# Side-chain swaps in a nanobody against Roseburia GlpE

The starting design is a 121-residue nanobody, modelled with its CDR2, CDR3 and one framework face against a helix and nearby loops of the Roseburia thiosulfate sulfurtransferase GlpE.

Target: MAFYTIYPRDIQNICFQKRVRVVDIREPQEYRKYHYPGAVNIPYSDEDSWCCRFSKYRPLLLYCEYGSTSLLAARKLGKEGYEVYTVIGGANAMQEQLRR

Starting design: DVQLVESGGGLVQPGGSLRLSCAASGFTGRVIGEGWFRQAPGKEREFIGTIELSTGIIWYAVSEKGRFTISRDNSKNTLYLQMNSLRPEDTAVYYCARRDQIDDDDPEIYWGQGTLVTVSS

Computed backbone of the complex, before any changes:
């Protein structure tokens, strides 16, 4: 069971070093307004079939809008044997750097 | 085919400065990120900082705040690392890395061969 919380400043390091798959679990409308470069959009669902969208042989980096949903999702995937990173503060925190 | 070539490494005294360059050639994908990493003998590769090309935002490792500056000359497809106030613990092989978006697939990651920086009196 392996999930980790990271800050927005750590994302690129993890992407380069771990070759993670970056997953935006928000609704498509939010993904289209902004998403982390290279992220795929797989909206979160409580259905069991949602977790079947992911390979266990590749680390995952999840983010949502504010971090709470992706933390929930990361905990669920971690229990299923996935290696998962989740971003503290979500897309909102990731975008704060753009506004400064 | 594709190539990242670091240069500018060498021997420098403590307190000195160096400017590293990373020239990219042969890439057909769209660059979405570039960065600098280093690896000292017997240690894991360490993050220094990266530039996110879609936004121009530069992310630095917390420990390197203030001494190192990343910049990029887009017309020359070259990434730079300006290192000031160098210390013996900065001795390492310095690598540049690049993330490219190729079609709709996951980004590809490329690494240079590295350039050695030795800080010694």
């Amino acid at each position: 069971m392996a999930f980790y919380t990271i800050y927005p400043r750590d994302i690129q390091n993890i992407c380069f070093q771990k070759r993670v798959r970056v997953v935006d679990i928000r609704e498509p409308q939010e993904y289209r307004k902004y998403h982390y470069p290279g992220a795929v959009n797989i909206p979160y669902s409580d259905e069991d079939s949602w977790c079947c969208r992911f390979s266990k042989y590749r680390p995952l980096l999840l983010y949502c809008e504010y971090g709470s949903t992706s933390l929930l999702a990361a905990r669920k995937l971690g229990k299923e044997g996935y290696e998962v990173y989740t971003v503290i503060g979500g897309a909102n925190a990731m975008q704060e750097q753009l506004r400064r | 085919d594709v190539q990242l070539v670091e240069s500018g490494g060498g021997l420098v005294q403590p307190g000195g400065s160096l400017r590293l360059s990373c020239a990219a050639s042969g890439f057909t994908g769209r660059v979405i990120g570039e960065g600098w990493f280093r690896q000292a003998p017997g240690k894991e590769r360490e993050f220094i900082g990266t530039i996110e090309l879609s936004t121009g935002i530069i992310w630095y490792a917390v420990s390197e705040k203030g001494r190192f500056t990343i910049s990029r000359d887009n017309s020359k497809n070259t990434l730079y690392l300006q290192m000031n106030s160098l210390r013996p613990e900065d001795t390492a092989v310095y690598y540049c890395a690049r993330r490219d978006q190729i079609d709709d697939d996951d980004p590809e990651i490329y690494w240079g061969q590295g350039t050695l920086v030795t800080v010694s009196s």

Numbering runs sequentially along each chain, with no antibody scheme. The target's helical Phe16 sits among binder residues Phe37, Thr50, Ala97, Arg99, Ile109 and Trp111, while acidic CDR3 residues pair with target Arg19 and Arg58.

All structures and binding effects here are computed, not measured. Each candidate makes one swap in the working design, the best so far.

## I51S

Binder Ile51, in CDR2, has no steady contact with the target. True or false: with I51S, the nanobody no longer binds as well as the starting design.

False; it is predicted to bind just as well. Serine makes no steady contact either, which probably explains the indifference, although binder Asp106 stops packing against target Arg58. Ile51 stays.

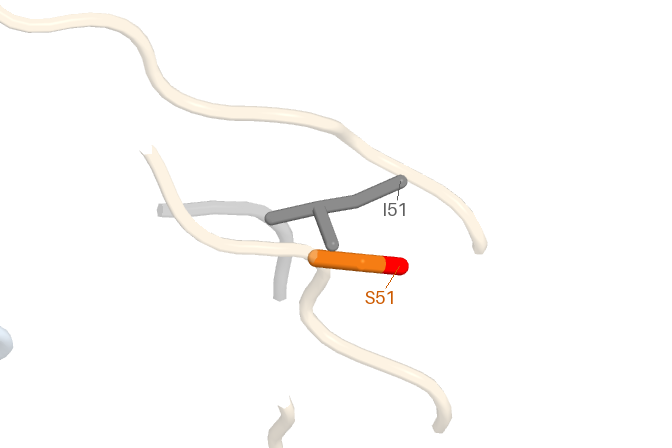
I51S, with the old side chain gray and the new one orange; target residues, blue in close-ups, are too distant to appear here. Only one of the repeated predictions is pictured each time, with dashes for its possible hydrogen bonds; the text counts only contacts that most of the models share.

## E52H

Binder Glu52, in CDR2, rests against Pro37 in a target loop. Will the target be bound less tightly after E52H?

Yes, less tightly, by prediction. The candidate cannot be placed reliably on the target, so contacts offer no explanation. Glu52 stays.

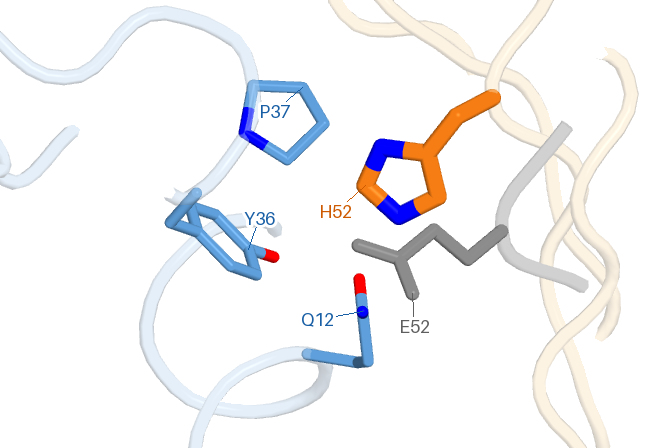
E52H beside target Gln12, Tyr36 and Pro37.

## I57T

Binder Ile57, in CDR2, touches the target's helical Leu98. Is the effect of I57T on affinity positive, negative, or null?

Null, in the model. Threonine still meets Leu98, suggesting that a smaller branched side chain suffices for this contact. Ile57 is retained.

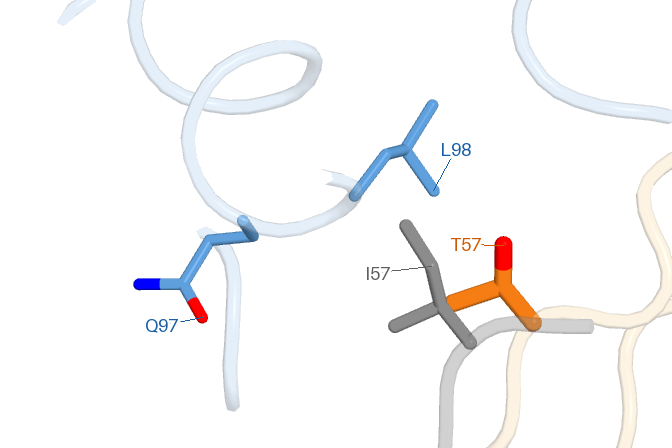
I57T beside target Gln97 and Leu98.

## A97Y

Binder Ala97, at the base of CDR3, lies against target Phe16. Assume A97Y is introduced. Is binding predicted to drop?

Yes, it is predicted to drop sharply. No dependable pose emerges, so crowding of the Phe16 pocket by the large ring is only a plausible guess. Ala97 stays.

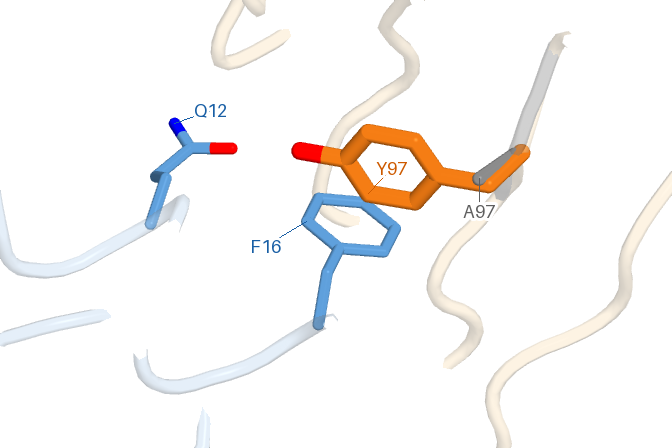
A97Y laid onto the earlier design's pose, with target Gln12 and Phe16.

## I32L

Binder Ile32, in CDR1, only grazes target Pro37 and Gly38. True or false: with I32L, the nanobody no longer binds as well as the working design.

False; it is predicted to bind far better. Leucine settles against both loop residues. Elsewhere, binder Arg45 packs against and hydrogen-bonds to target Gln17, and binder Glu52 gains a hydrogen bond to target Tyr34. Leucine branches farther from the backbone than isoleucine, which may fit this loop more snugly. I32L enters the working design.

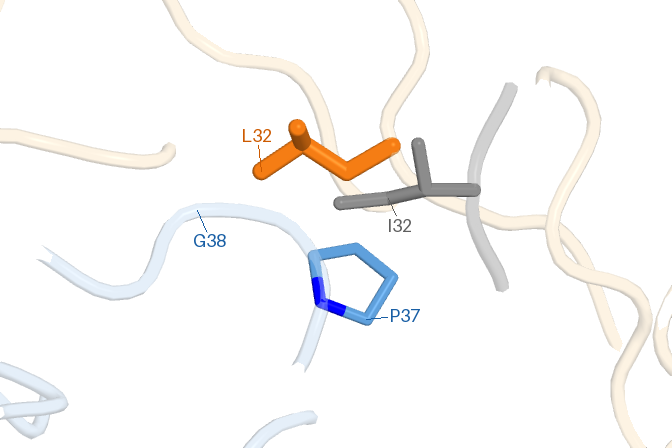
I32L beside target Pro37 and Gly38.

## A97I

Binder Ala97 offers just a methyl group to target Phe16. Will the target be bound less tightly after A97I?

No, about equally tightly in the model. Isoleucine keeps the Phe16 contact. Binder Phe37 reaches target Asn13 and binder Ile109 reaches target Lys18 and Arg19, but binder Arg45 loses target Gln17. The pocket seems to accept a medium aliphatic group, though not tyrosine. Ala97 remains.

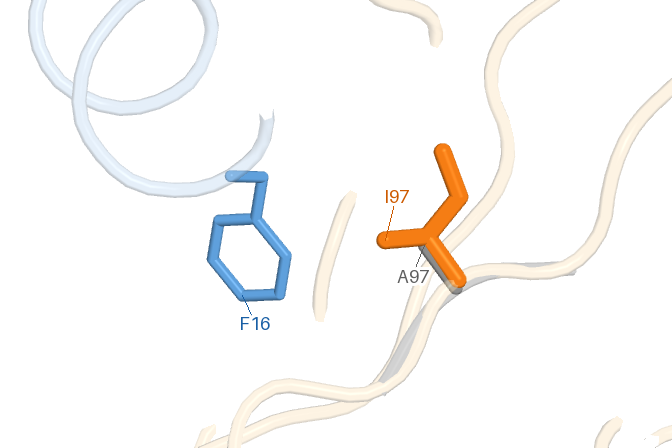
A97I beside target Phe16.

## I109A

Binder Ile109, in CDR3, also leans on target Phe16. Is the effect of I109A on affinity positive, negative, or null?

The predicted effect is null. Alanine still touches Phe16. Binder Pro107 and Glu108 gain polar contacts with target Arg58, and Pro107 meets target Gly38, while binder Leu32 loses Gly38 and binder Glu52 loses target Tyr34. These changes may cancel out. The swap is not kept.

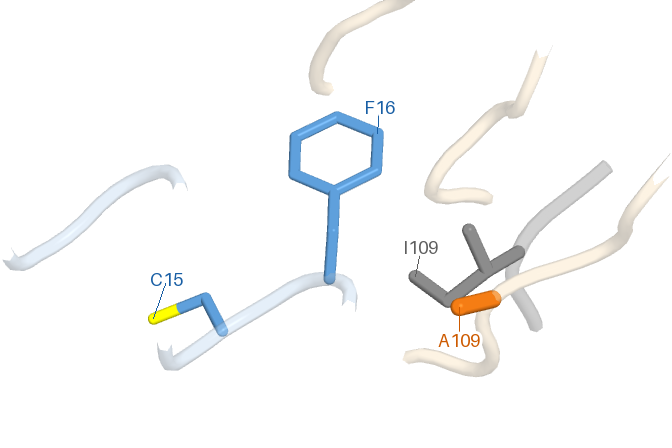
I109A beside target Cys15 and Phe16.

## D105Y

Binder Asp105, in CDR3, forms a salt bridge with Arg21 on a target strand. Suppose D105Y is made. Is binding predicted to drop?

No, it is predicted to stay level. Tyrosine merely brushes Arg21, so the bridge appears dispensable, perhaps because water competes for such charge pairs. Asp105 stays.

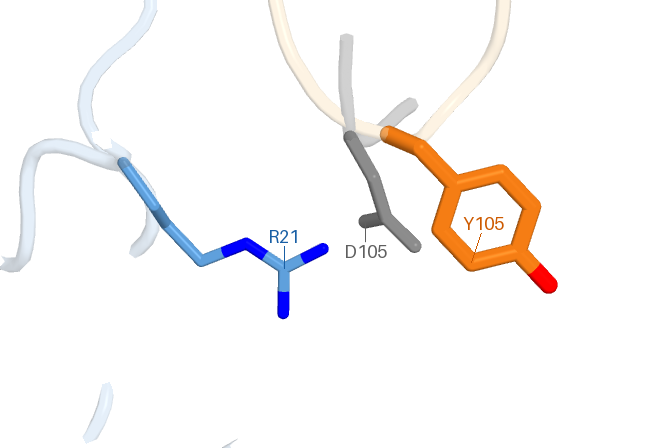
D105Y beside target Arg21.

## D106S

Binder Asp106, in CDR3, lies against target Arg58 and forms a salt bridge with it. True or false: with D106S, binding falls short of the working design's.

False; computed binding is just as good. Serine keeps the packing and hydrogen-bonds to Arg58, which may stand in for the charge pair. Binder Ile109 gains target Arg19, while binder Arg45 loses its hydrogen bond to target Gln17. Asp106 remains.

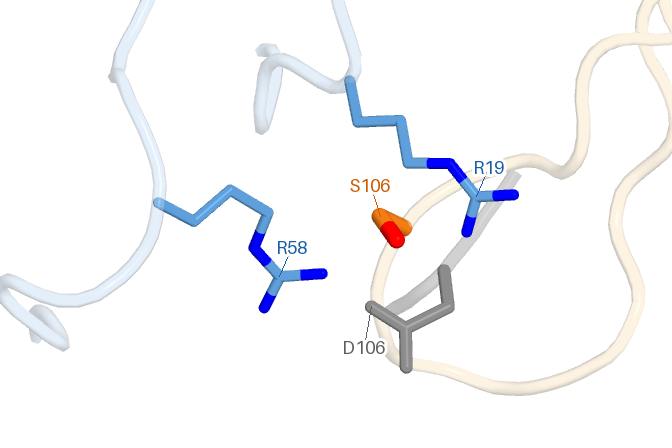
D106S beside target Arg19 and Arg58.

## T50L

Binder Thr50, in CDR2, touches target Gln12 and Phe16 and hydrogen-bonds to Gln12. Will the target be bound less tightly after T50L?

Yes, the model expects a looser hold. Leucine touches both residues but cannot supply the hydrogen bond, and binder Phe37 and Arg45 lose target Gln17. The missing hydroxyl, the added bulk, or both probably unsettle the fit along the helix. Thr50 stays.

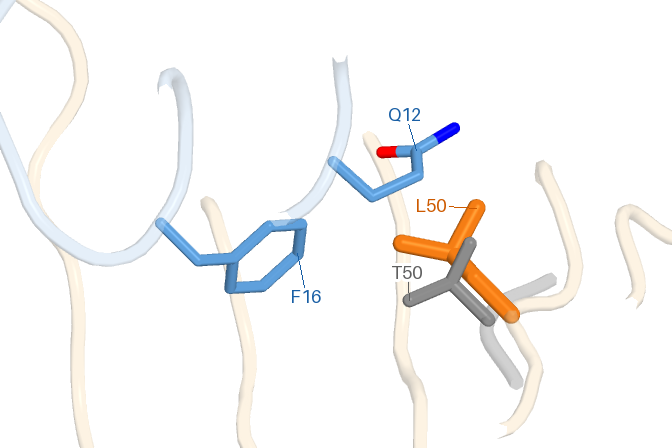
T50L beside target Gln12 and Phe16.

## G33L

Binder Gly33, in CDR1, scarcely reaches target Phe16. Is the effect of G33L on affinity positive, negative, or null?

Null, as computed. Leucine contacts target Phe16, Tyr36 and Pro37, and CDR3 gains contacts with target Arg19 and Val20. However, binder Phe37 and Arg45 let go of target Gln17, so filling this space seems to trade one patch for another. Gly33 remains.

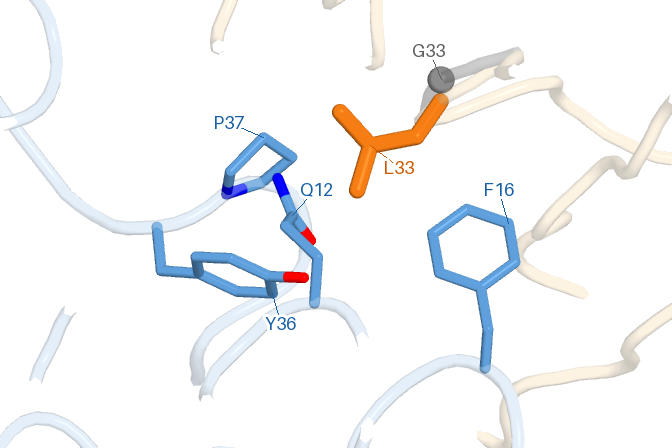
G33L beside target Gln12, Phe16, Tyr36 and Pro37.

## I109V

Binder Ile109 still rests on target Phe16. Assume I109V is introduced. Is binding predicted to drop?

No, it is predicted to rise. Valine touches target Phe16 and Arg19. Target Arg58 gains a backbone hydrogen bond with binder Pro107 and a salt bridge with binder Glu108, while binder Leu32 and Glu52 lose target Gly38 and Tyr34, respectively. Alanine causes much the same rearrangement without benefit, so valine's intermediate size and its own packing may be what counts. I109V joins I32L in the working design.

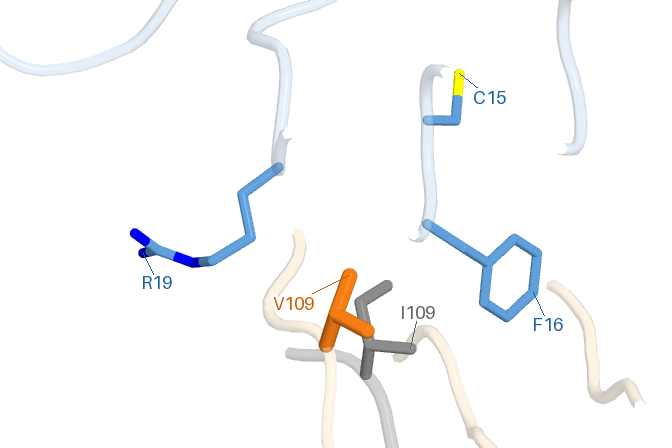
I109V beside target Cys15, Phe16 and Arg19.

## R99K

Binder Arg99, in CDR3, lies along target Cys15 and Phe16 and hydrogen-bonds to the backbone of target Pro37. True or false: with R99K, the nanobody no longer binds as well.

True; it is predicted to bind far less well. Lysine keeps Phe16 and bonds to target Tyr36, but loses Cys15 and Pro37. Binder Pro107 and Glu108 lose their bonds to target Arg58, and binder Val109 loses target Arg19. Arginine's reach and broad guanidinium group seem to matter beyond its charge. Arg99 stays.

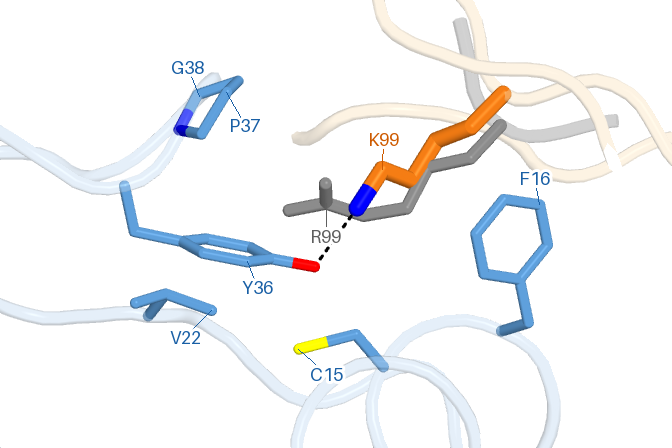
R99K among target residues including Cys15, Phe16, Tyr36 and Pro37.

## Q101L

Binder Gln101, in CDR3, only skims target Gly38. Will the target be bound less tightly after Q101L?

No, about as tightly, by prediction. Leucine likewise hardly reaches Gly38, and contacts elsewhere are both gained and lost. The position is probably too peripheral for a hydrophobic group to help. Gln101 remains.

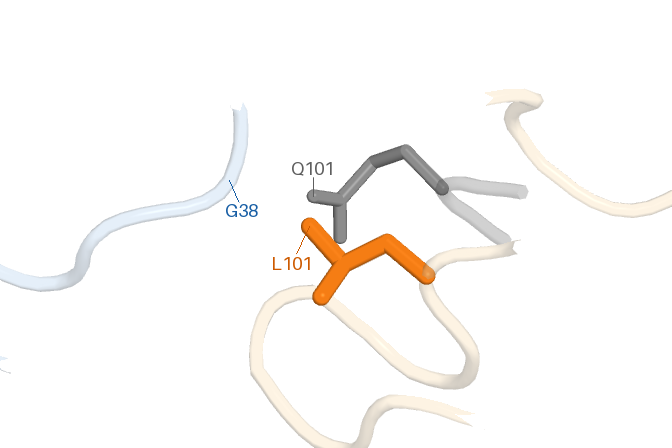
Q101L beside target Gly38.

## R99V

Binder Arg99 links the target's helix, at Cys15 and Phe16, to its loop at Pro37. Is the effect of R99V on affinity positive, negative, or null?

Strongly negative, in the model. There is no trustworthy pose to inspect, but a short, nonpolar valine presumably cannot make that link. As with lysine, the result points to a need for arginine, which stays.

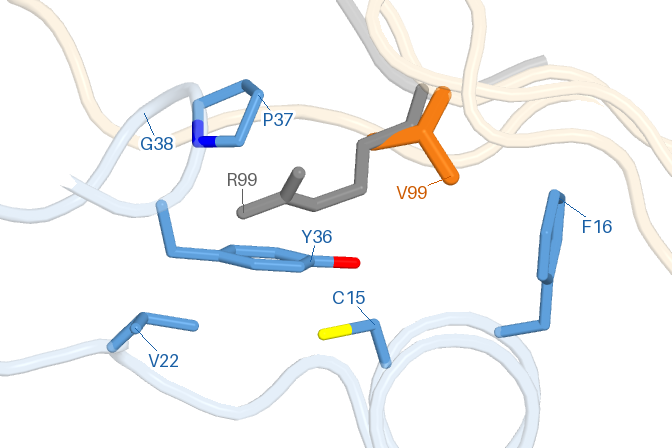
R99V among target residues including Cys15, Phe16, Tyr36 and Pro37.

## P107Y

Binder Pro107, in CDR3, touches target Gly38, and its backbone hydrogen-bonds to target Arg58. Suppose P107Y is made. Is binding predicted to drop?

No, it is predicted to strengthen. Tyrosine nestles against target Cys15, Arg19 and Val20 and hydrogen-bonds to the Val20 backbone. Binder Asp105 gains contacts with target Arg21 and Val40, though binder Arg45, Phe47 and Glu52 lose some packing. The ring and its polar tip likely anchor CDR3 at the end of the target helix. P107Y is carried forward.

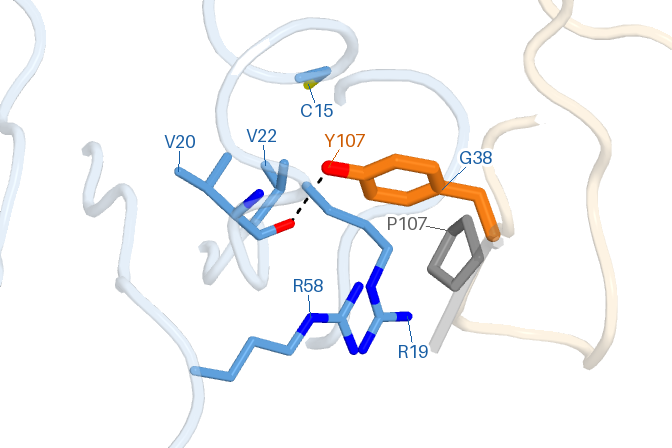
P107Y among target residues including Cys15, Arg19, Val20, Gly38 and Arg58.

## G33I

Binder Gly33 now makes only glancing contact with target Gln12 and Phe16. True or false: with G33I, binding falls short of the working design's.

True; predicted binding is far weaker. Isoleucine reaches target Phe16, Tyr36 and Pro37, but the nanobody shifts. Despite some new contacts, binder Phe37 loses target Gln17 and binder Arg99 loses its bond to target Pro37. Since leucine is tolerated, branching next to the backbone may be the trouble, though the two swaps are made in different working designs. Gly33 stays.

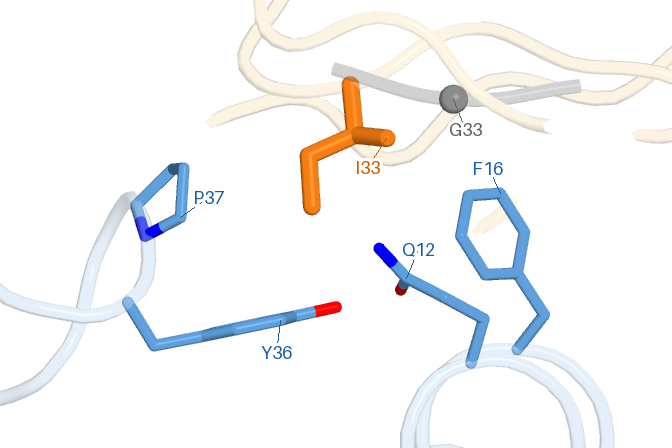
G33I beside target Gln12, Phe16, Tyr36 and Pro37.

## Y107F

Binder Tyr107 contacts target Cys15, Arg19 and Val20, with a hydrogen bond to the Val20 backbone. Will the target be bound less tightly after Y107F?

Yes, less tightly in the model. Phenylalanine sits against target Cys15, Val20, Val22 and Gly38 without that bond, and binder Thr50 loses its hydrogen bond to target Gln12. Only the hydroxyl is removed, so it probably helps hold the ring in place. Tyr107 remains.

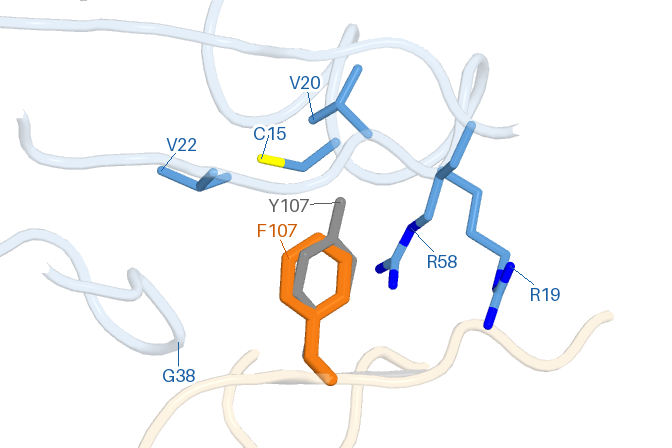
Y107F among target residues including Cys15, Arg19, Val20, Val22 and Gly38.

## S54D

Binder Ser54, in CDR2, has no lasting contact with the target. Is the effect of S54D on affinity positive, negative, or null?

Null, by prediction. Aspartate just grazes target Pro37, apparently finding no partner for its charge. Binder Arg99 gains a hydrogen bond to target Gln12, while binder Asp105 loses its salt bridge with target Arg21. Ser54 stays.

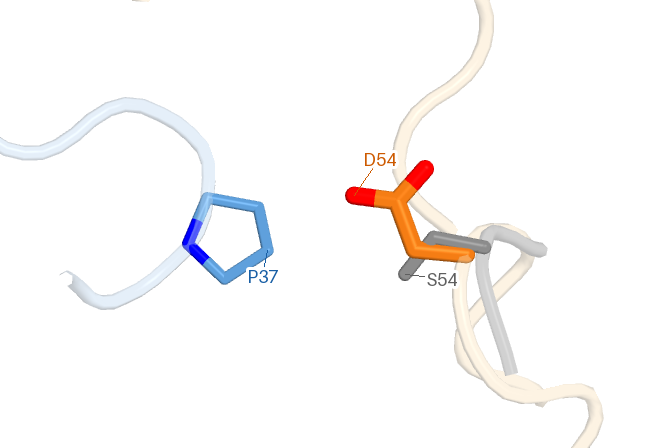
S54D beside target Pro37.

## I32L+P107Y+I109V

The best design overall carries these three swaps. It is predicted to bind far better than the start, with a confidently modelled interface.

Final design: DVQLVESGGGLVQPGGSLRLSCAASGFTGRVLGEGWFRQAPGKEREFIGTIELSTGIIWYAVSEKGRFTISRDNSKNTLYLQMNSLRPEDTAVYYCARRDQIDDDDYEVYWGQGTLVTVSS

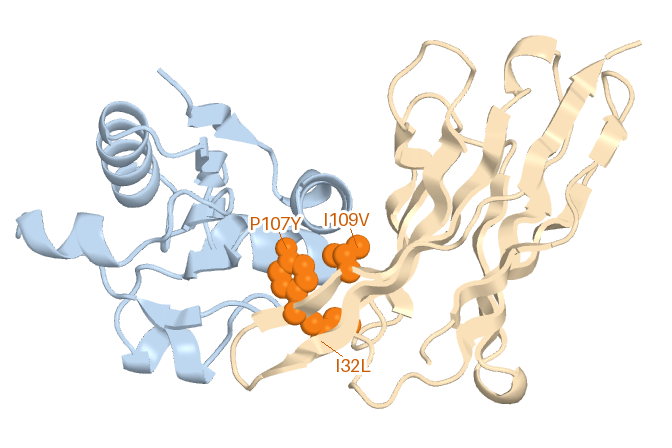
The final complex, with the target pale blue, the binder pale orange and the side chains changed by I32L+P107Y+I109V as orange spheres.

## What this target wants from a binder

The predictions favor enclosing target Phe16 with binder Phe37, Thr50, Ala97, Arg99, Val109 and Trp111. Among the residues tried, they prefer arginine at binder position 99, spanning helix and loop, and threonine at 50, bonding to target Gln12. Valine suits 109, and alanine or isoleucine fits 97. Beside this pocket, they favor leucine at 32 against target Pro37, and tyrosine at 107 with its hydroxyl available to the target's Val20 backbone.

Acidic CDR3 residues complement target Arg19, Arg21 and Arg58, although binder Asp105 and Asp106 can each be replaced without predicted cost in the designs where this is tried. The swaps at binder positions 51, 54, 57 and 101 change little.

On the binder, the predictions argue against replacing Arg99, and against tyrosine at 97, isoleucine at 33, leucine at 50, histidine at 52 and removing the hydroxyl at 107.